Changes to a minibinder against a Marithrix leucine-rich repeat protein

The starting design is a helical minibinder of 81 residues, lying across the strands of a leucine-rich repeat domain-containing protein from Candidatus Marithrix sp. Canyon 246. All structures and binding effects here are computed, not measured, and may be mistaken.

Target sequence, possibly one domain of the protein: MKAIGIKREPKDNELLKIINLRALNCHANNISSLEPLSSLKNLQQLALQNNQIRRLDPLVSLTHLRKLFCGNNKIVSLAPLKQLKKLQYLSCWKNNITTNYKFIKFTKIRLL

Starting binder sequence: MTIEEFLQEEVGLTEEKVAKLSEEEKEAIAEAYFKAVQDFESSQISKMQEKGNTDEVFAELDKDQEAFFERLDKAAEKLNQ

Computed backbone of the complex, before any changes:
Amino acid sequence: MKAIGIKREPKDNELLKIINLRALNCHANNISSLEPLSSLKNLQQLALQNNQIRRLDPLVSLTHLRKLFCGNNKIVSLAPLKQLKKLQYLSCWKNNITTNYKFIKFTKIRLL
Amino acid sequence: MTIEEFLQEEVGLTEEKVAKLSEEEKEAIAEAYFKAVQDFESSQISKMQEKGNTDEVFAELDKDQEAFFERLDKAAEKLNQ
């Protein structure tokens, strides 16, 4: 997977480590699609700042996410995050957000 | 989001306080706050990368977050005086 820092085809034990990741930093990787991350079900913290992301839909399955850093992207809707009941911190500064975000409780939201 | 909305909702200044600030003062407070939060977030991400993915590290990061925002809230309370 190009966005997860593996530059060659992984071996079996590396695949187990990747699918069991609890934290992933993909800051500034020119990412536009999050589909490759949708299978990382154990992620609790995810850093996606400074990419070209527009849609957060692939994150709906990441039900263990506690902290999401997604500032400086092209995100227009936070609706996909509504299903993430464990989310405690959301940083989404410098995006194009037009959705109501008050559905996220106990989360500090950074829009500026 | 207007700068006045940011100062009230994010920084925690009262409407009365915001109304008394010059435009230059509003911009300075907003810029300082935003930079402090960005520095804090960079620190959180760096610690996550350096120390790994244990429950102990997650708890440490949560404590740092609570302390950081408590300090910012106290700074806002001072400004509201």
């Amino acid at each position: 997977m190009k966005a997860i820092g593996i530059k060659r085809e992984p071996k079996d034990n590396e695949l187990l480590k990747i699918i069991n990741l609890r934290a992933l930093n993909c800051h500034a990787n020119n990412i536009s699609s999050l589909e490759p991350l949708s299978s990382l079900k154990n992620l609790q913290q995810l850093a996606l700042q400074n990419n070209q992301i527009r849609r957060l839909d692939p994150l709906v399955s990441l039900t263990h996410l506690r902290k999401l850093f997604c500032g400086n992207n092209k995100i227009v809707s936070l609706a996909p995050l509504k299903q993430l009941k464990k989310l405690q911190y959301l940083s989404c500064w410098k995006n194009n957000i037009t959705t109501n975000y008050k559905f996220i409780k106990f989360t500090k939201i950074r829009l500026l | 989001m207007t700068i006045e909305e940011f100062l009230q909702e994010e920084v925690g200044l009262t409407e009365e306080k915001v109304a008394k600030l010059s435009e230059e003062e509003k911009e300075a407070i907003a810029e300082a706050y935003f930079k402090a939060v960005q520095d804090f977030e960079s620190s959180q991400i760096s610690k996550m990368q350096e120390k790994g993915n244990t429950d102990e590290v997650f708890a440490e990061l949560d404590k740092d977050q609570e302390a950081f925002f408590e300090r910012l809230d106290k700074a806002a309370e001072k400004l509201n005086q």

Binder helices 3 and 4 supply most of the interface. In the middle, binder Glu41 hydrogen-bonds to target Tyr89 and Ser91, and binder Ile45 rests on target Asn25, Ala47 and Phe69. At one end, binder Asn53, Asp55 and Phe58 gather around target Arg22. At the other, helices 1 and 3 meet target Trp93, Arg110 and Leu112. Each step alters the best design so far, called the parent.

1. The changes are p.Asn53Glu and p.Phe58Glu. Loop residue Asn53 hydrogen-bonds to target Arg22 and Ala23, while Phe58 in helix 4 lies against target Arg22, Gln44 and Gln45. If we introduce both, we see looser predicted binding, and the parent stays. The variant cannot be placed reliably on the target. Burying new charges while removing an aromatic surface may cost more than the nearby arginine repays.

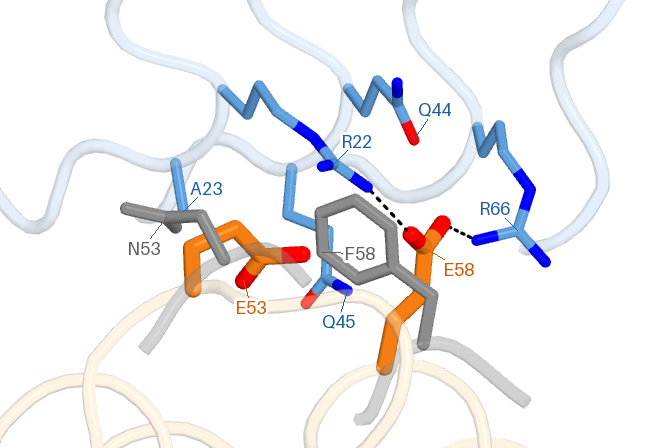
Binder changes p.Asn53Glu and p.Phe58Glu, with old side chains gray, new ones orange, and target Arg22, Ala23, Gln44, Gln45 and Arg66 blue. Here and below, any dashes link polar atoms that lie close in one sampled model; the description keeps to bonds found in a majority of the models.

2. This step pairs p.Phe6Ala in helix 1 with p.Phe34His in helix 3. Both phenylalanines touch target Leu112, and Phe34 also meets target Trp93. For this variant, the interface is predicted to bind better, and both changes carry forward. Those contacts persist, and His34 adds a hydrogen bond to the target Leu112 backbone. Binder Glu10 trades its salt bridge with target Arg110 for a bond to the target Leu111 backbone, while binder Met1 and Glu9 gain contacts. Less bulk may let helix 1 settle, though neither change is tested alone.

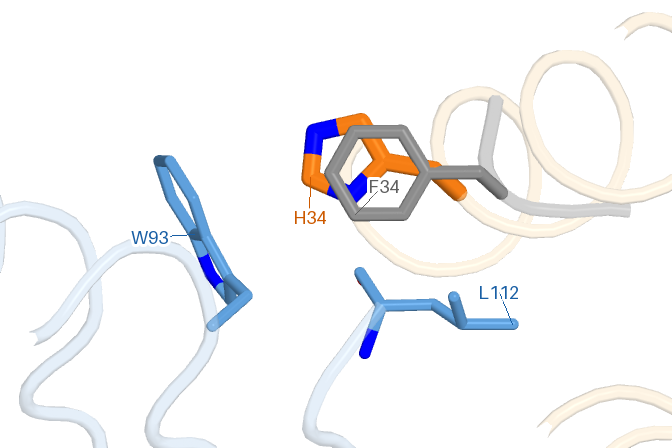
Binder change p.Phe34His with target Trp93 and Leu112.

3. Helix 3 receives p.Glu41Gln and p.Met48Trp. Glu41 bonds to the hydroxyls of target Tyr89 and Ser91, and Met48 sits against target Ala23 and Gln45. Introduced into the parent, the pair produces a large predicted loss in binding and is dropped. No dependable binding arrangement emerges. A neutral amide may accept those hydrogen bonds less well than a carboxylate, or tryptophan may not fit where flexible methionine does.

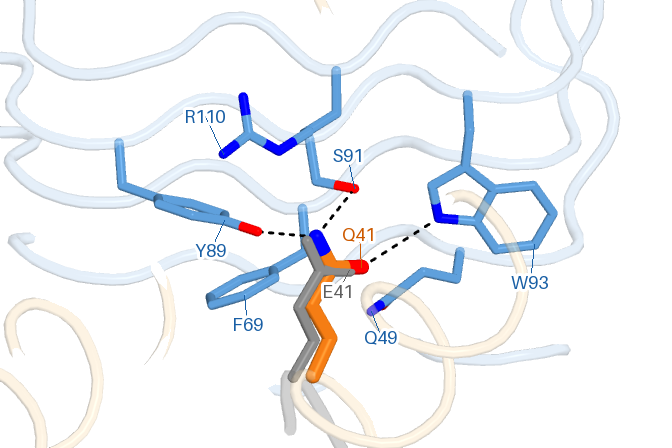
Binder change p.Glu41Gln among target residues including Phe69, Tyr89 and Ser91.

4. The changes p.Glu9Val and p.Asp55Lys replace acids that form salt bridges with target Lys102 and Arg22, respectively. Relative to the parent, the variant is expected to bind worse, so it is set aside. Val9 has no lasting contact and Lys55 only grazes target Arg22, although binder Phe40 gains contact with target Tyr89. Losing the charge pairs, and placing lysine beside arginine, plausibly explains the decline.

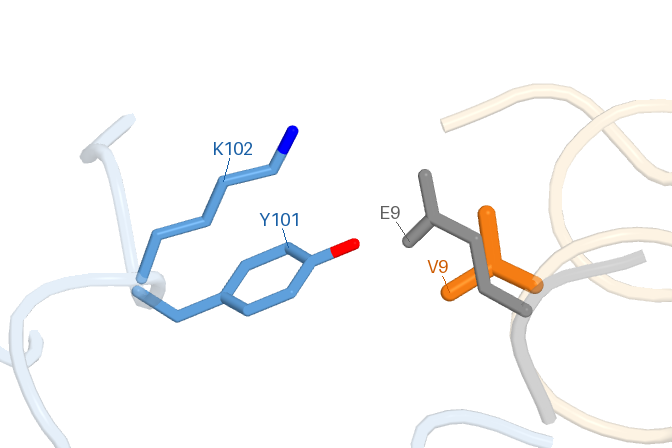
Binder change p.Glu9Val with target Tyr101 and Lys102.

5. Next come p.Ala6Leu and p.Phe69Ile. Binder Ala6 touches target Leu112, and binder Phe69 in helix 4 leans on target Tyr89. If we introduce these changes, modelled binding loosens, and the parent stands. Leu6 still meets target Leu112, while Ile69 shifts to target Thr107. Binder Glu9, Tyr33 and His34 lose contacts with target Lys102, Leu112 and Trp93, respectively, suggesting that this end of the binder sits less snugly.

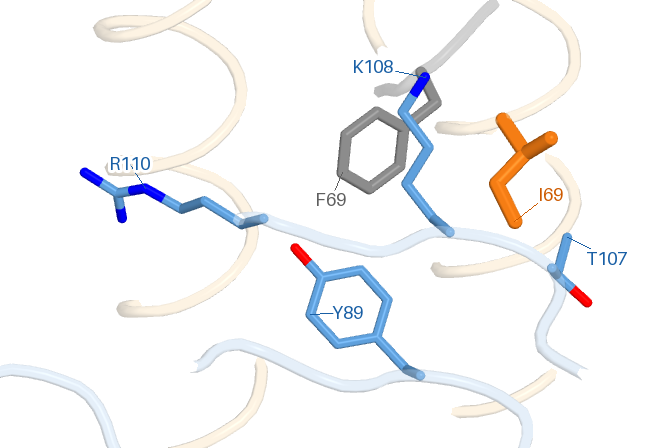
Binder change p.Phe69Ile with target Tyr89, Thr107, Lys108 and Arg110.

6. This step combines p.Asn53Gln and p.Leu61Thr. Asn53 lies against target Arg22 and bonds to it through its own backbone, while Leu61 in helix 4 brushes target Lys67. For this variant, the computed interface binds better, and it becomes the parent. Gln53 keeps those contacts, touches target Ala23 and hydrogen-bonds to the backbone of target Arg22 and Ala23. Thr61 remains marginal. Glutamine's extra reach is an attractive explanation, but a contribution from threonine cannot be excluded.

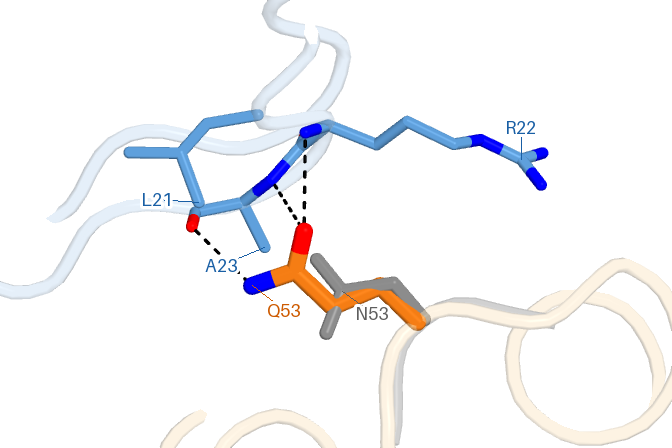
Binder change p.Asn53Gln with target Leu21, Arg22 and Ala23.

7. The changes are p.His34Met and p.Asp62Thr. His34 touches target Trp93 and hydrogen-bonds to target Arg110 and Leu112, while Asp62 in helix 4 pairs with target Arg66 and Lys67. Introduced into the parent, they produce a large loss in predicted binding and are discarded. Met34 retains only nonpolar contact with target Leu112, and Thr62 offers a hydrogen bond to target Lys67. The loss probably reflects the missing polar ring, the missing negative charge, or both.

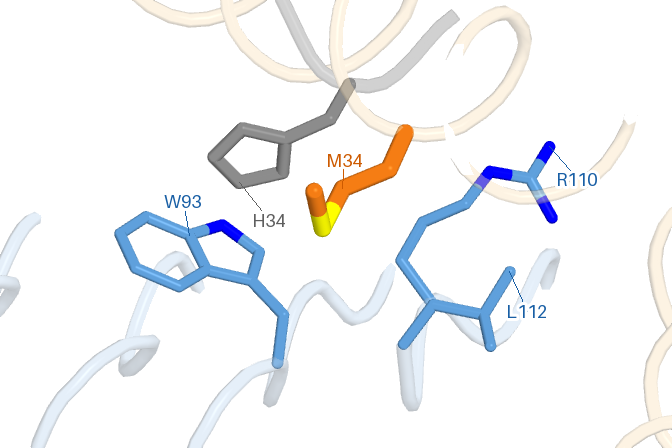
Binder change p.His34Met with target Trp93, Arg110 and Leu112.

8. The single change p.Met1Gln alters the binder's first residue, which rests on target Leu111. Relative to the parent, it is predicted to bind about the same and is not kept. Gln1 touches the same leucine, so this peripheral contact seems to accept either flexible side chain.

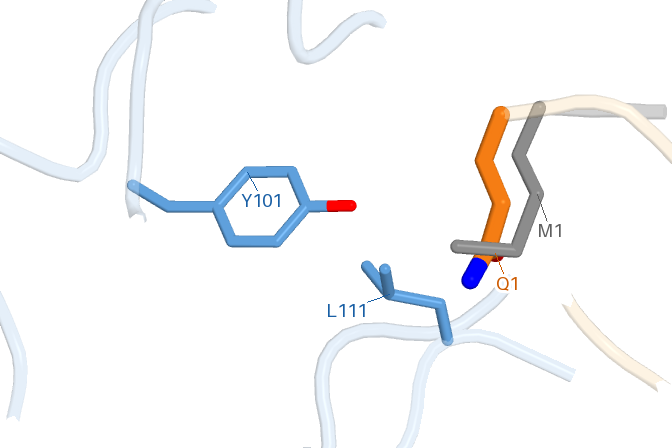
Binder change p.Met1Gln with target Tyr101 and Leu111.

9. Helix 3 receives p.Ala30Glu and p.Val37Phe, at positions touching target Leu112 and Arg110, respectively. If we introduce both, predicted binding holds roughly steady, and the parent is retained. Each new residue keeps the old partner, and Phe37 also reaches target Tyr89, as does binder Phe40. However, binder His34 loses its hold on target Leu112 and its backbone bond to target Arg110. The gains and losses may cancel.

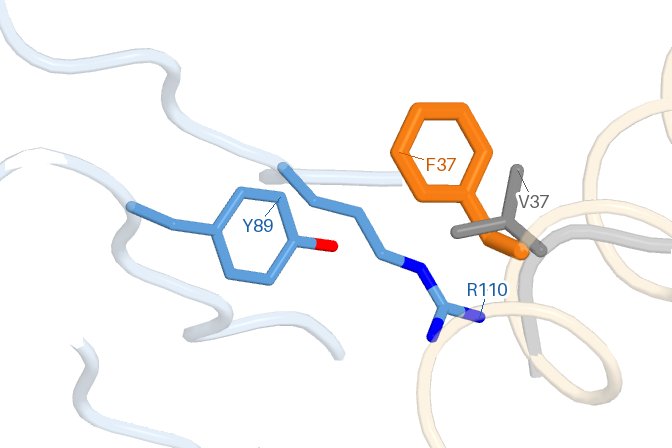
Binder change p.Val37Phe with target Tyr89 and Arg110.

10. Helix 4 receives p.Phe58Ala and p.Gln65Glu. Phe58 covers target Arg22 and Gln44, while Gln65 hydrogen-bonds to target Lys67 and touches target Tyr89. For this variant, the modelled interface binds worse, and neither change is kept. Glu65 stays against the tyrosine and forms a salt bridge with the lysine, but binder Gln44 loses its bond to that lysine. Ala58 merely skims target Arg66. The new charge pair apparently cannot make up for the missing ring.

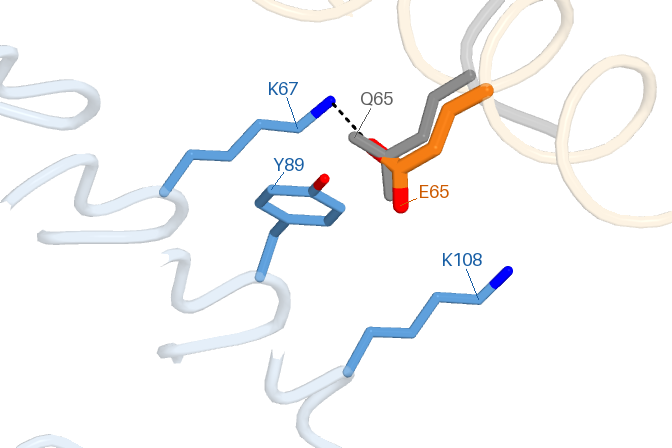
Binder change p.Gln65Glu with target Lys67, Tyr89 and Lys108.

11. This step pairs p.Glu41Leu with p.Gln53Asp. Glu41 bonds to target Tyr89 and Ser91 and here also forms a salt bridge with target Arg110. Gln53 holds the backbone of target Arg22 and Ala23. Introduced into the parent, the pair produces a steep fall in predicted binding and is dropped. Its placement is too uncertain to assign contacts. Leucine's side chain cannot hydrogen-bond, and aspartate lacks glutamine's reach and donor group, so both sites may suffer.

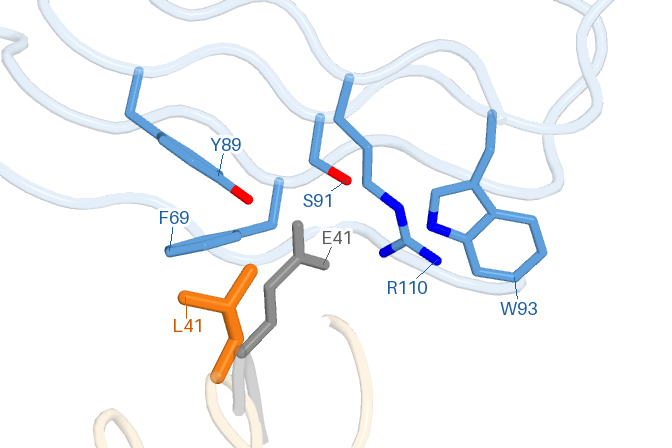
Binder change p.Glu41Leu, laid onto the parent's pose, with target Phe69, Tyr89, Ser91, Trp93 and Arg110.

12. The changes are p.Val37Ile and p.Phe58Ala. Val37 rests against target Arg110, and Phe58 against target Arg22 and Gln44. Relative to the parent, the variant is expected to bind far worse and is set aside. Ile37 only brushes target Tyr89 and Arg110, Ala58 hardly reaches target Gln45, and binder Ala30 and Tyr33 leave target Leu112. The drop exceeds that in step 10, so isoleucine may add a penalty, or Glu65 may soften the loss there.

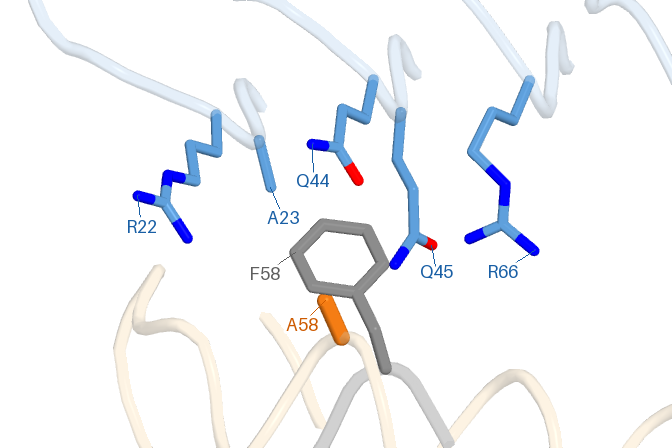
Binder change p.Phe58Ala with target Arg22, Ala23, Gln44, Gln45 and Arg66.

13. The single change p.Phe69Gln replaces a binder ring that lies against target Tyr89 and Lys108. If we introduce it, we see tighter predicted binding, and this becomes the parent. Gln69 hydrogen-bonds to target Arg110, as binder Tyr33 now does, while binder His34 and Glu41 give up contacts with that arginine. Binder Gln38 gains target Trp93, and binder Thr61 bonds to target Lys67. The gain belongs to this change, probably because an amide offers arginine a hydrogen-bond acceptor that phenylalanine and isoleucine lack.

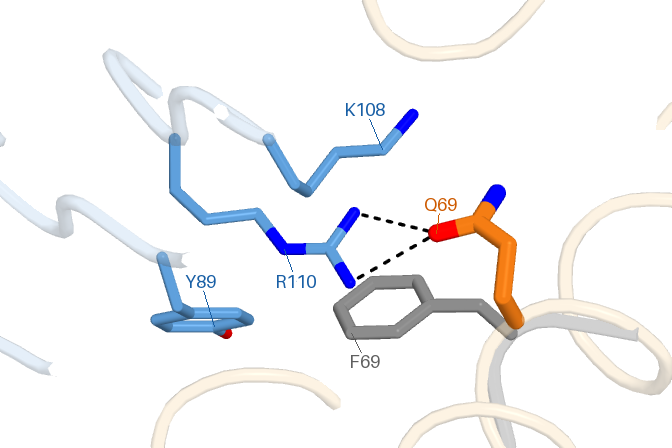
Binder change p.Phe69Gln with target Tyr89, Lys108 and Arg110.

14. In helix 3, p.Phe40Ile replaces a residue in only glancing contact with target Tyr89. For this variant, the interface is predicted to bind far worse, and the parent stays. Ile40 makes no consistent target contact, which hardly explains so large an effect. The ring may instead support the arrangement of the binder's own helices.

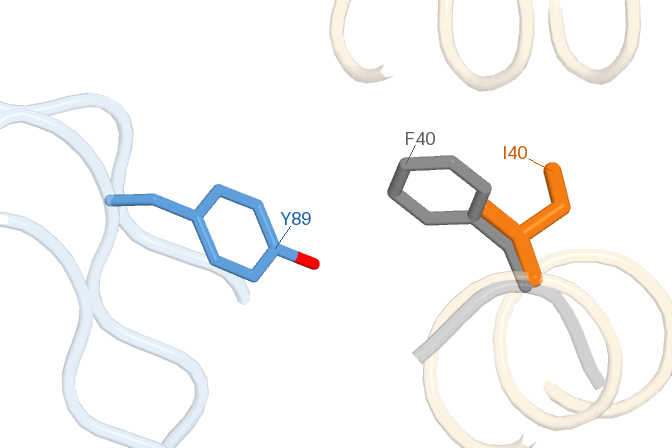
Binder change p.Phe40Ile with target Tyr89.

15. This step combines p.Ala6Phe and p.Gln69Asp. Ala6 touches target Leu112, and Gln69 hydrogen-bonds to target Arg110. Introduced into the parent, the changes produce a large computed loss in binding and are discarded. Asp69 forms a salt bridge with the arginine and Phe6 still meets the leucine. However, binder Met1 loses target Tyr101, and binder Glu10 no longer nestles against target Leu111 and Leu112. As in step 5, bulk at binder position 6 may displace helix 1, although aspartate could share the blame.

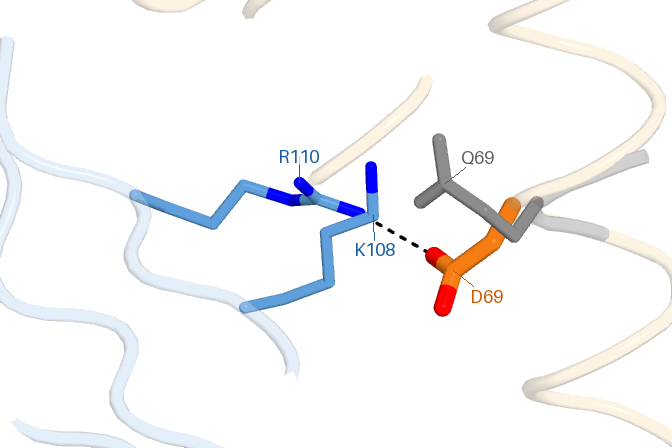
Binder change p.Gln69Asp with target Lys108 and Arg110.

16. The changes are p.Gln53Tyr and p.Phe58Leu. Gln53 bonds to the backbone of target Arg22 and Ala23, and Phe58 lies over target Arg22 and Gln44. Relative to the parent, the variant is predicted to bind much worse and is not kept. Tyr53 touches target Ala23 without those hydrogen bonds, and Leu58 makes only faint contacts. The weakened hold around target Arg22 seems to outweigh a regained salt bridge between binder Glu9 and target Lys102.

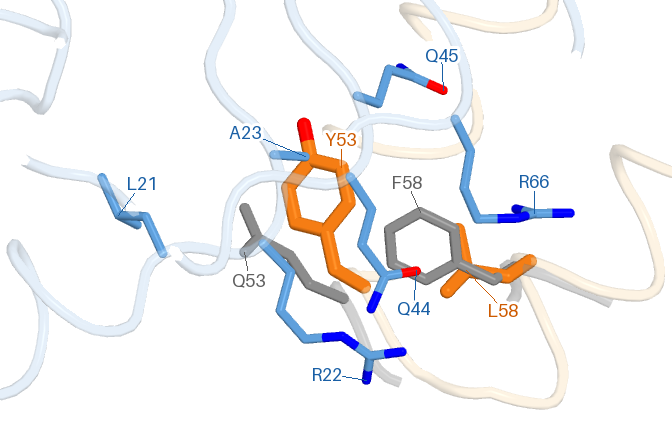
Binder changes p.Gln53Tyr and p.Phe58Leu among target residues including Arg22, Ala23, Gln44 and Arg66.

17. The single change p.Val37Leu alters a helix 3 contact with target Arg110. If we introduce it, modelled binding loosens, so valine stays. Leu37 still touches the arginine, but binder Met1 loses target Tyr101 and binder Gln49 loses its packing against target Asn25. Leucine's shape may shift the binder's seating. Size alone is an unlikely cause, since the step 9 variant accommodates phenylalanine here.

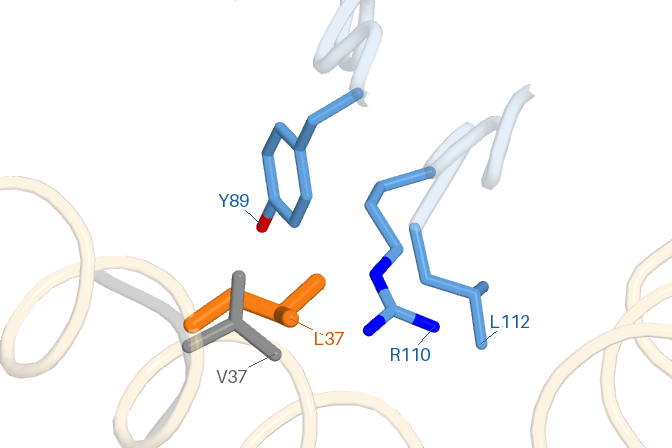
Binder change p.Val37Leu with target Tyr89, Arg110 and Leu112.

18. This step pairs p.Phe40Leu with p.Leu72Arg. Phe40 grazes target Tyr89, and Leu72 in helix 4 grazes target Arg110. For this variant, the computed interface binds far worse, and the parent stands. Leu40 remains marginal, and Arg72 finds no stable target partner. Binder Gln44 and Gln65 gain contacts with target Lys67, but binder Gln69 loses its bond to target Arg110. Removing the ring may hurt as in step 14, and repulsion between the arginines could add to it.

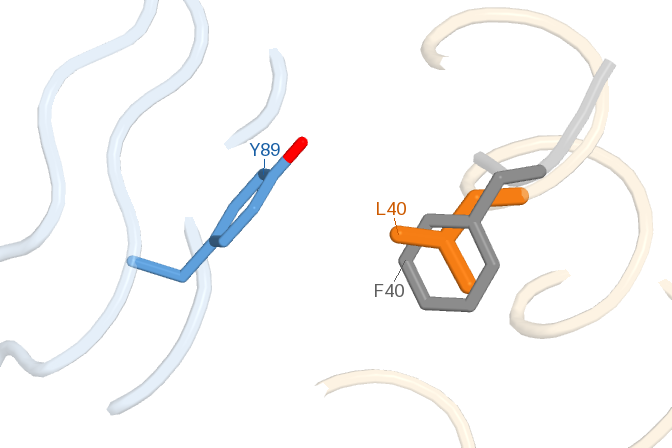
Binder change p.Phe40Leu with target Tyr89.

19. The change p.Thr54Trp falls in the binder loop, where threonine lightly touches target Arg22. Introduced into the parent, it produces a large loss in predicted binding and is dropped. Trp54 touches the arginine just as lightly, and binder Met48 gains contact with target Gln45, so the contacts leave the result unexplained. The bulky ring might disturb the loop that positions binder Gln53 and Asp55.

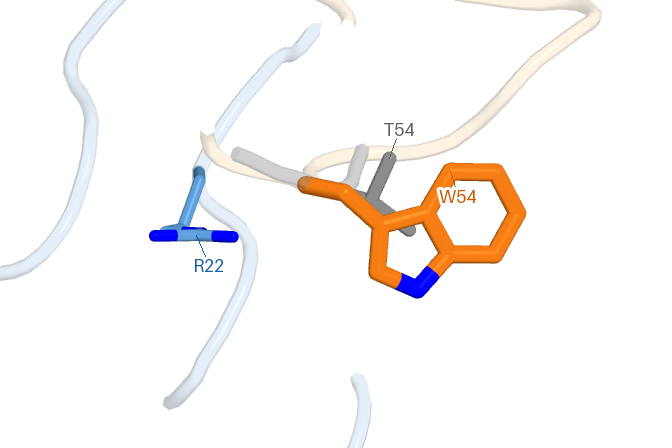
Binder change p.Thr54Trp with target Arg22.

The best design comes from step 13 and carries p.Phe6Ala, p.Phe34His, p.Asn53Gln, p.Leu61Thr and p.Phe69Gln. It is predicted to bind far better than the start, with a confidently modelled interface.

Final binder sequence: MTIEEALQEEVGLTEEKVAKLSEEEKEAIAEAYHKAVQDFESSQISKMQEKGQTDEVFAETDKDQEAFQERLDKAAEKLNQ

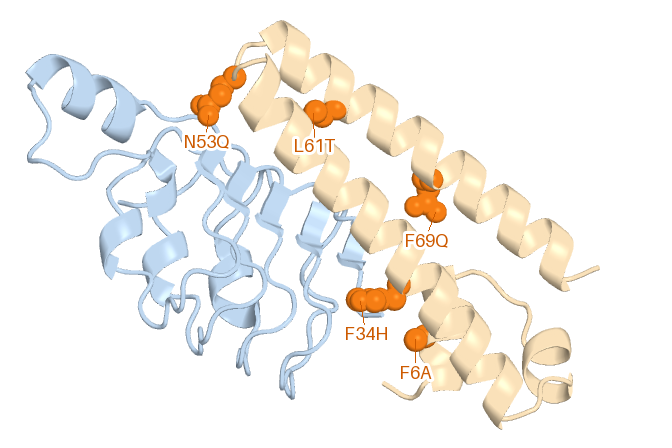
The whole final complex, with the target pale blue, the binder pale orange, and side chains that differ from the start as orange spheres.

In the middle of this target's surface, the predictions favor a binder glutamate at position 41 facing target Tyr89 and Ser91, with nonpolar binder Ile45 and Met48 lying across the neighboring strands. They favor acids at binder positions 55 and 62, opposite target Arg22 and the target Arg66 and Lys67 pair. Around target Arg22, they also favor binder Gln53 to reach the backbone and binder Phe58 to supply a broad aromatic face. These preferences rest on contacts and paired changes, so individual contributions remain uncertain.

Near target Arg110 and Leu112, the clearest predicted preferences are a neutral amide at binder position 69 and valine over leucine at 37. Paired changes also point to a small residue at binder position 6 and a histidine at 34 that can both pack and hydrogen-bond. The predictions argue against stripping the interface acids, shrinking binder Phe58, or assuming that a new salt bridge will pay for lost packing. They also favor keeping binder Phe40 aromatic and avoiding tryptophan at binder position 54, even though both positions scarcely reach the target.